# A nanobody against the strand surface of YbgC

The nanobody covers a run of β-strands and adjoining loops on YbgC, a bacterial acyl-CoA thioester hydrolase. This surface mixes threonines and nonpolar side chains with charged arginines and glutamates.

Target sequence: MTVLGTATIRVRYAETDQMGVVYHGNYFAWFEVGRVELLRQAGWSYKTLEGDGLSLPVIEATCQYRHPARYDDELEIRTVGRMASAVRVEFTYELVRMADARVLATARTLHVPITREGRPCRLPGPLREIFA

Starting nanobody: QLQLVESGGGLVQAGGSLRLSCTASGRTFGMGWFRQGPGKEREFVASINWINGRPYYADSVKGRFTISRDNAKNTLYLQMNSLKSEDTAVYYCAKWPPPTPERLDSPGDDLRVWGKGTRVTVSS

The predicted pose of the binder on its target:
Amino acid sequence: MTVLGTATIRVRYAETDQMGVVYHGNYFAWFEVGRVELLRQAGWSYKTLEGDGLSLPVIEATCQYRHPARYDDELEIRTVGRMASAVRVEFTYELVRMADARVLATARTLHVPITREGRPCRLPGPLREIFA
Amino acid sequence: QLQLVESGGGLVQAGGSLRLSCTASGRTFGMGWFRQGPGKEREFVASINWINGRPYYADSVKGRFTISRDNAKNTLYLQMNSLKSEDTAVYYCAKWPPPTPERLDSPGDDLRVWGKGTRVTVSS
Repeated sequence: MTVLGTATIRVRYAETDQMGVVYHGNYFAWFEVGRVELLRQAGWSYKTLEGDGLSLPVIEATCQYRHPARYDDELEIRTVGRMASAVRVEFTYELVRMADARVLATARTLHVPITREGRPCRLPGPLREIFA
Repeated sequence: QLQLVESGGGLVQAGGSLRLSCTASGRTFGMGWFRQGPGKEREFVASINWINGRPYYADSVKGRFTISRDNAKNTLYLQMNSLKSEDTAVYYCAKWPPPTPERLDSPGDDLRVWGKGTRVTVSS
């Protein structure tokens, strides 16, 4: 049964451009919040993974920007993860503004776990089962 | 059958109350109510995060409407008090299923599951 990650953020002034609209690159920092929170809710943190000699770099990222986020919007990040292959982990995201329940963006990131030497490896078995 | 079954609409005098319900199936991040009044676009009314139970309300209904849930029955409720003529609308239940890779390119409305709607008419 899939772990459902939920996290909330509030858009800061520093995240907006001169037109009061959030710069498109800043969305990925929010997706990272969602991904980190999903892993924590599954019983894992990035600190734990790195303590075990693993890192989880992004190898692909896409986002559909459907409606702009603006200063002081309250947003909910809804995240799920799946094994995309024997090695690759895919996270998918839905970003919703809570004041009107509008979907502002949908996104995905694709990851390959690597060792400290930079070699591809597998996620720990228990985590792979959570994302099966 | 669709995943959502709504009930509770009707005719009521201004100042009165109604309670809407919506029974769902399947997994969800949340559920909520939207409404569409005469000559208006569909607008958000209230939602509840199914994971942590946190409710959210549009400004126009705060203090008058209460959203709640019964997890055992997988049922969403909207208690509407102090009804005004501008609350007249078709009220739609919606839920947010988990975002799967195969649905990420879908239009925003297709990222939700919608009920058929229930009419609420507030007379003066």

Numbering is sequential along each chain and follows no antibody scheme. Residues belong to the nanobody unless labelled as the target's. Every structure, and every verdict on how a swap affects binding, comes from computation rather than measurement. Each trial modifies the incumbent, the best design so far.

## Trial 1: Asn52 to Ser, Asp105 to Thr

Asn52 grazes target Thr6, and Asp105 hydrogen-bonds to target Gln64. Swapping both gives a predicted loss, so the starting design stays. Neither new residue keeps a steady contact. The missing hydrogen bond may matter, but the two effects cannot be separated.

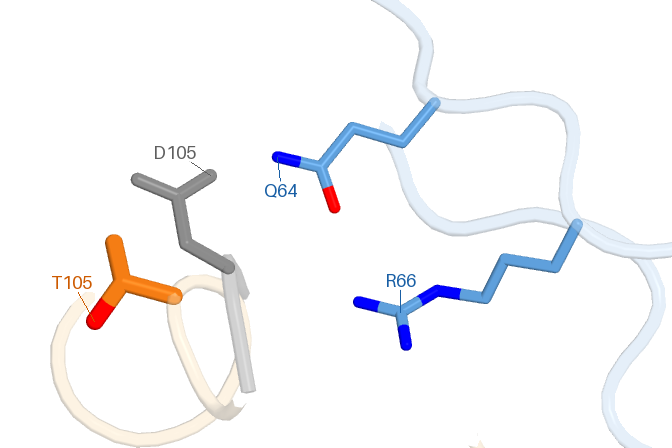
Asp105 to Thr near target Gln64 and Arg66, with the old side chain gray, the new one orange and target residues blue. Dashes in these pictures mark polar contacts in a single prediction; a bond that most other predictions lack is treated as absent in the text.

## Trial 2: Ser106 to Leu

Ser106 makes a backbone hydrogen bond with target Arg66. The leucine variant is predicted to bind more tightly and becomes the incumbent. Leu106 makes the same bond and adds no contact, which leaves the gain unexplained.

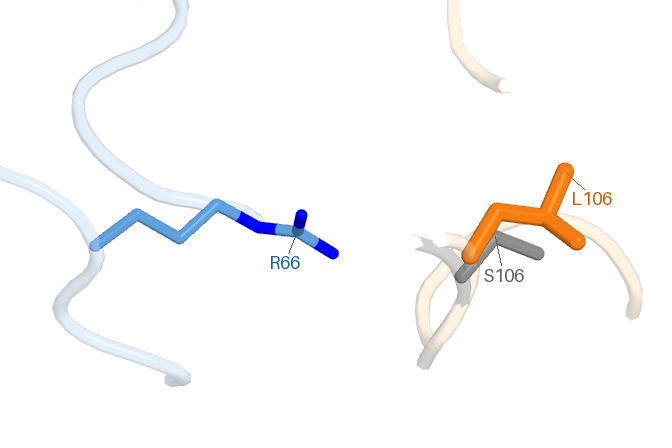
Ser106 to Leu beside target Arg66.

## Trial 3: Pro101 to Gly, Leu104 to Asp

Pro101 rests against target Arg82, Glu90 and Thr92. Leu104 covers target Thr92 and Thr106 and makes backbone hydrogen bonds with target Arg66 and Thr106. The predicted loss is large, and the incumbent stands. The variant cannot be placed reliably on the target. Glycine probably loosens the loop, while aspartate puts a charge where a nonpolar side chain fitted.

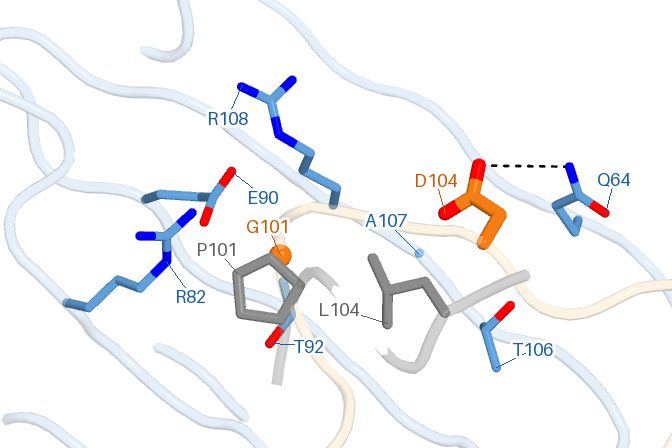
Pro101 to Gly and Leu104 to Asp near target Arg82, Glu90, Thr92 and Thr106.

## Trial 4: Gly30 to Ala, Arg112 to Gln

Gly30 has no steady contact. Arg112 forms a salt bridge with target Glu94 and hydrogen-bonds to the backbone of target Ala101, while lying near target Arg78. The pair brings a predicted gain, and both swaps join Leu106 in the incumbent.

Ala30 brushes target Arg78, and Gln112 lightly touches target Ala101 and Val103. Nearby packing shifts, with Phe29 reaching target Thr6 and Leu111 reaching target Arg66. Relief of repulsion between the arginines may outweigh the lost bonds, although neither swap is tested alone.

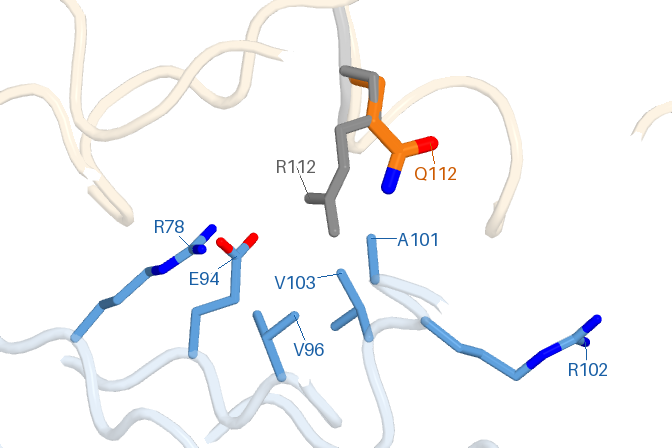
Arg112 to Gln among target Arg78, Glu94, Ala101 and Val103.

## Trial 5: Tyr56 to Val, Pro101 to Val

Tyr56 lies against target Met98, and Pro101 against target Arg82 and Thr92. This variant is predicted to bind far more weakly and is dropped. Val56 still meets the methionine, but Val101 trades both of the proline's partners for target Glu90. As in trial 3, the loop may miss proline's rigid ring, though the other swap could contribute.

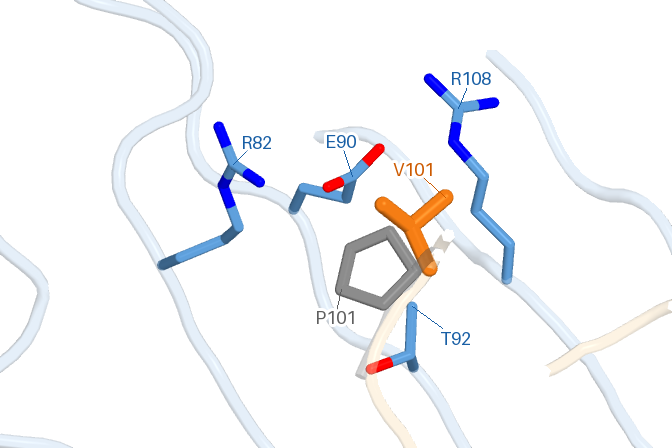
Pro101 to Val near target Arg82, Glu90 and Thr92.

## Trial 6: Arg27 to Pro, Ile51 to Leu

Arg27 skims target Leu4, while Ile51 sits on target Leu4 and Thr6. Predicted binding is essentially unchanged, and the incumbent is kept. Pro27 has no lasting contact, and Leu51 retains both partners, plausibly because it matches isoleucine in size and nonpolar character.

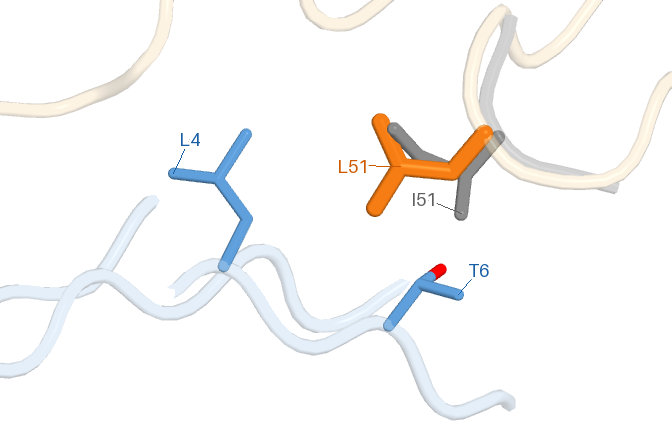
Ile51 to Leu beside target Leu4 and Thr6.

## Trial 7: Leu111 to Asn

Leu111 nestles among target Arg66, Val103 and Thr106. Asparagine produces a predicted loss and is not retained. It hydrogen-bonds to target Arg66 and Glu94, but Leu104 loses its backbone bonds to the target. New polar contacts, which cost the removal of bound water, apparently do not make up for leucine's packing.

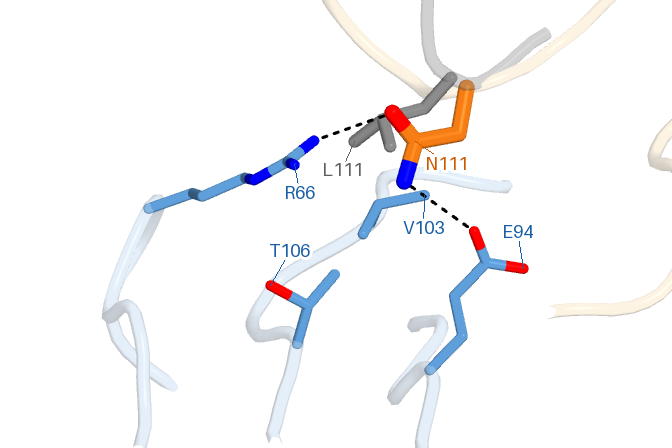
Leu111 to Asn among target Arg66, Glu94, Val103 and Thr106.

## Trial 8: Arg27 to Tyr

Arg27 has only a glancing contact with target Leu4. With tyrosine, the nanobody is predicted to bind more weakly, so arginine stays. Tyr27 finds no steady partner, and Leu104 and Asp105 lose their hydrogen bonds to the target. Local contacts do not explain these changes in another loop.

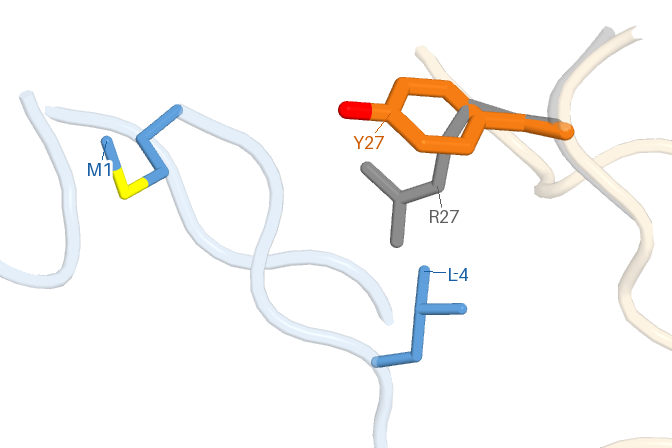
Arg27 to Tyr near target Met1 and Leu4.

## Trial 9: Tyr56 to Ala, Thr100 to Trp

Tyr56 leans on target Met98, and Thr100 just reaches target Arg82 and Thr92. A large predicted loss rules out the pair. No dependable bound arrangement emerges. Alanine removes an aromatic surface, and tryptophan may be too bulky between the interface prolines Pro99 and Pro101. Either could be responsible.

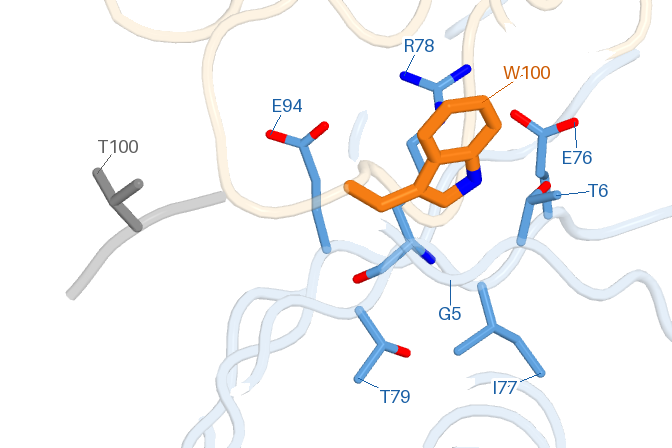
Thr100 to Trp, overlaid on the incumbent's pose, with target Thr6, Glu76, Arg78 and Glu94.

## Trial 10: Arg54 to Leu, Leu106 to Glu

Arg54 forms a salt bridge with target Glu74, and Leu106 has a backbone bond with target Arg66. Much weaker binding is predicted, and both swaps are discarded. The variant's position on the target is uncertain. Leucine cannot form the salt bridge, which is one plausible cost, and glutamate displaces the leucine favored in trial 2.

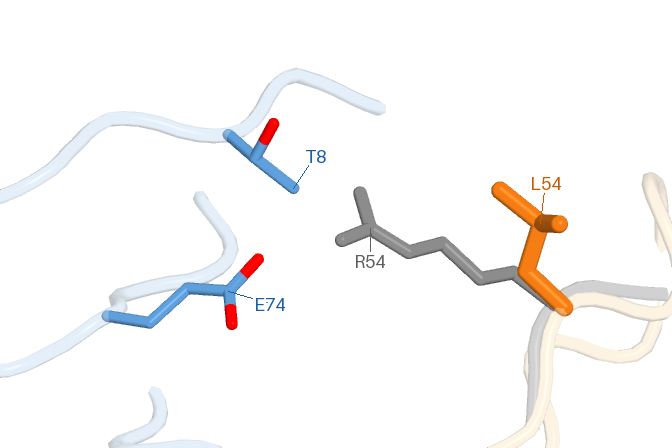
Arg54 to Leu, overlaid on the incumbent's pose, with target Thr8 and Glu74.

## Trial 11: Arg27 to Lys, Leu111 to Val

Arg27 grazes target Leu4, while Leu111 contacts target Arg66, Val103 and Thr106. Although both swaps are conservative, the predicted loss is large and the incumbent holds. The modelled complex is too uncertain to show contacts. Valine may be too short to fill leucine's place, but an effect of lysine cannot be excluded.

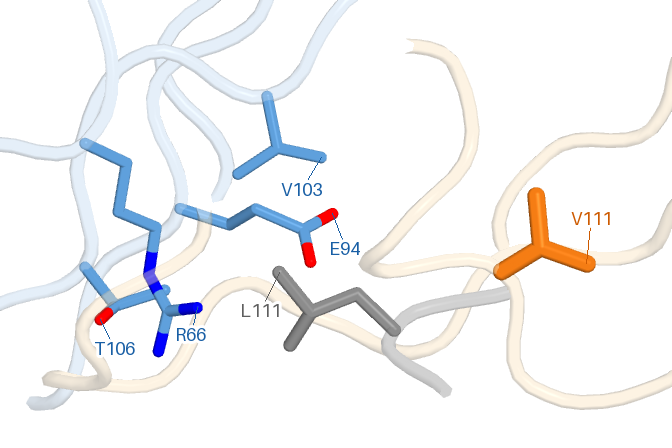
Leu111 to Val, overlaid on the incumbent's pose, with target Arg66, Val103 and Thr106.

## Trial 12: Ala30 to Asp, Ser47 to Tyr

Ala30 lightly touches target Arg78, as Ser47 does target Met98. The variant is predicted to bind far more weakly and is set aside.

Asp30 gains a salt bridge with target Arg78 but sits near the like charge of target Glu76. Tyr47 hydrogen-bonds to that glutamate and meets target Met98 and Ala101. Meanwhile, Phe29 loses target Gly5, Thr6 and Arg78. Repulsion and disturbed aromatic packing may outweigh the added contacts.

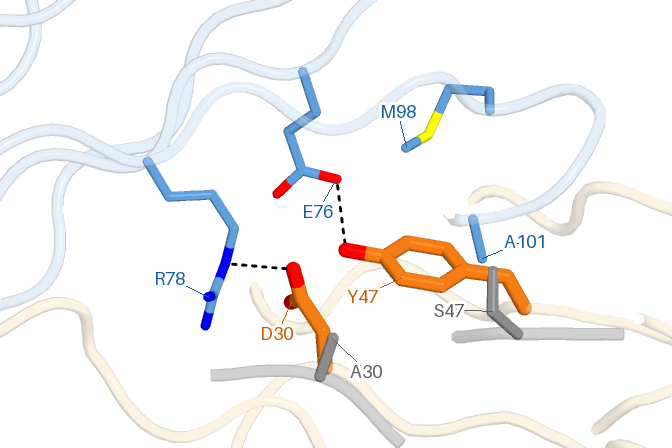
Ala30 to Asp and Ser47 to Tyr near target Glu76, Arg78, Met98 and Ala101.

## Trial 13: Asn49 to Leu

Asn49 hydrogen-bonds to target Thr6 and Glu76. This swap alone causes a large predicted loss, so asparagine remains. No reliable placement is found. Leucine is similar in size but has no hydrogen-bonding side chain, suggesting that the amide is what matters.

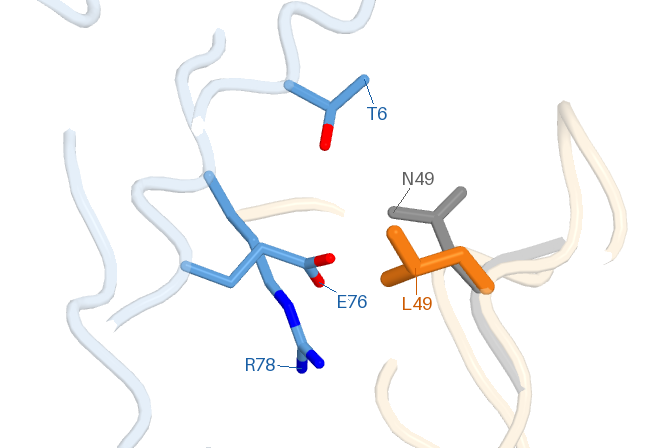
Asn49 to Leu, overlaid on the incumbent's pose, with target Thr6, Glu76 and Arg78.

## Trial 14: Arg27 to Lys, Phe29 to Leu

Arg27 skims target Leu4, and Phe29 spreads over target Leu4, Gly5, Thr6 and Arg78. The result is a predicted loss, and neither swap is kept. Lys27 has no steady contact, while Leu29 retains only target Leu4 and Arg78. Asn49 also loses its bond to target Thr6. A flat ring probably covers these strands better, though lysine may share the cost.

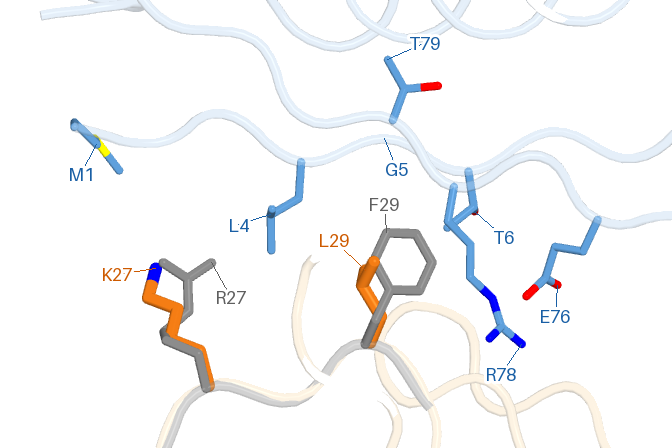
Arg27 to Lys and Phe29 to Leu near target Leu4, Gly5, Thr6 and Arg78.

## Trial 15: Asn49 to Asp, Ile51 to Phe

Asn49 bonds to target Thr6 and Glu76, and Ile51 rests on target Leu4 and Thr6. Predicted binding falls sharply, leaving the incumbent in place. Asp49 loses both hydrogen bonds and brings a negative charge near target Glu76, consistent with a need for a neutral donor. Phe51 merely brushes target Thr6, so a poorly fitting ring may add to the loss.

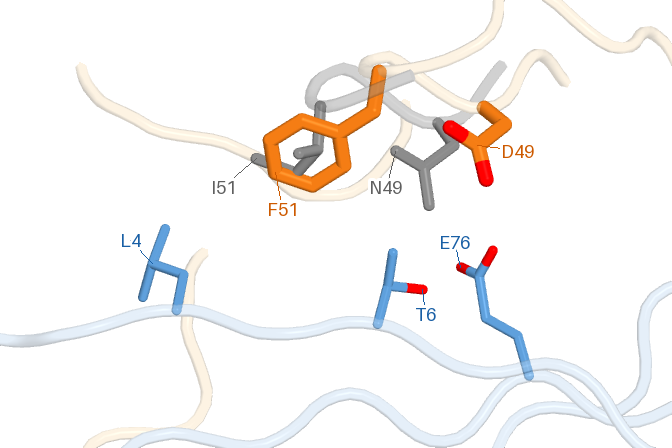
Asn49 to Asp and Ile51 to Phe beside target Leu4, Thr6 and Glu76.

## Trial 16: Tyr56 to Leu

Tyr56 lies against target Met98. The leucine variant is predicted to bind more weakly and is dropped. Leu56 keeps that contact, but the salt bridge from Arg54 to target Glu74 disappears. The ring may help position its neighbors, which would also fit the losses in the pairs containing Val56 or Ala56.

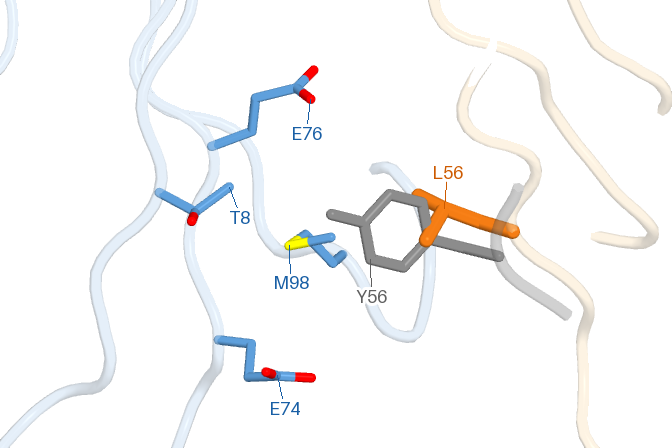
Tyr56 to Leu near target Glu74, Glu76 and Met98.

## Trial 17: Asn52 to Leu

Asn52 makes marginal contact with target Thr6. The swap gives a large predicted loss and is not adopted. Leu52 touches the threonine just as lightly, while Phe29 loses target Gly5 and Leu104 loses its backbone bonds. Direct contact explains little here. Asparagine may support its loop's shape, an idea compatible with trial 1.

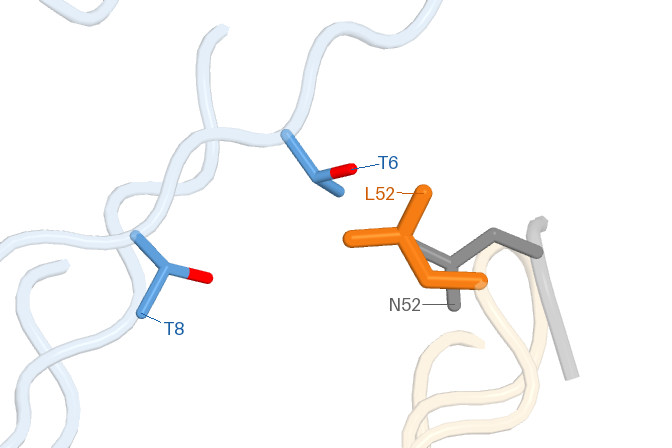
Asn52 to Leu beside target Thr6 and Thr8.

## The resulting design

The best design is the incumbent from trial 4: QLQLVESGGGLVQAGGSLRLSCTASGRTFAMGWFRQGPGKEREFVASINWINGRPYYADSVKGRFTISRDNAKNTLYLQMNSLKSEDTAVYYCAKWPPPTPERLDLPGDDLQVWGKGTRVTVSS

It carries Gly30 to Ala, Ser106 to Leu and Arg112 to Gln. It is predicted to bind far more tightly than the starting nanobody, and its interface is modelled with confidence.

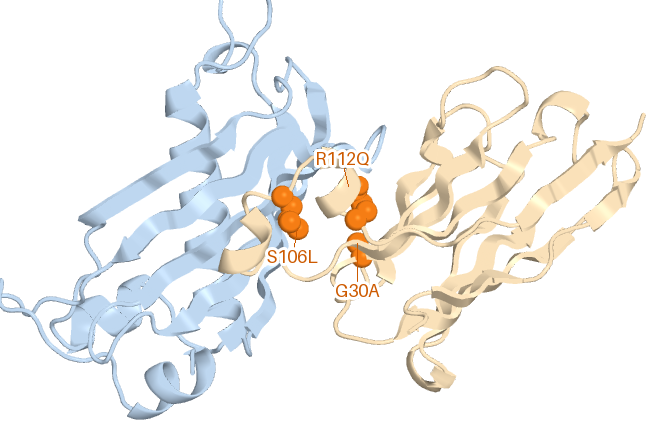
The final complex, with the target pale blue, the nanobody pale orange and side chains that differ from the start as orange spheres.

## What this target wants from a binder

Around target Leu4, Thr6 and Glu76, the predictions favor an aromatic ring at binder position 29, a neutral amide at 49 and a branched aliphatic side chain at 51, with Asn52 retained. They also favor Tyr56 against target Met98 and Arg54 paired with target Glu74.

The long third binding loop carries much of the remaining interface. Pro99, Pro101 and Leu104 cover the area around target Thr92, and Leu111 supplies nonpolar packing against target Arg66, Val103 and Thr106. Leucine is favored at 106, as is the combination of small Ala30 and neutral Gln112, although evidence from paired swaps is less specific.

The predictions argue against acidic side chains near target Glu76, replacing Pro101, shrinking the aromatic residues, and buying new polar contacts at the expense of existing packing. Even lightly engaged positions such as 27 and 52 should not be assumed free to change.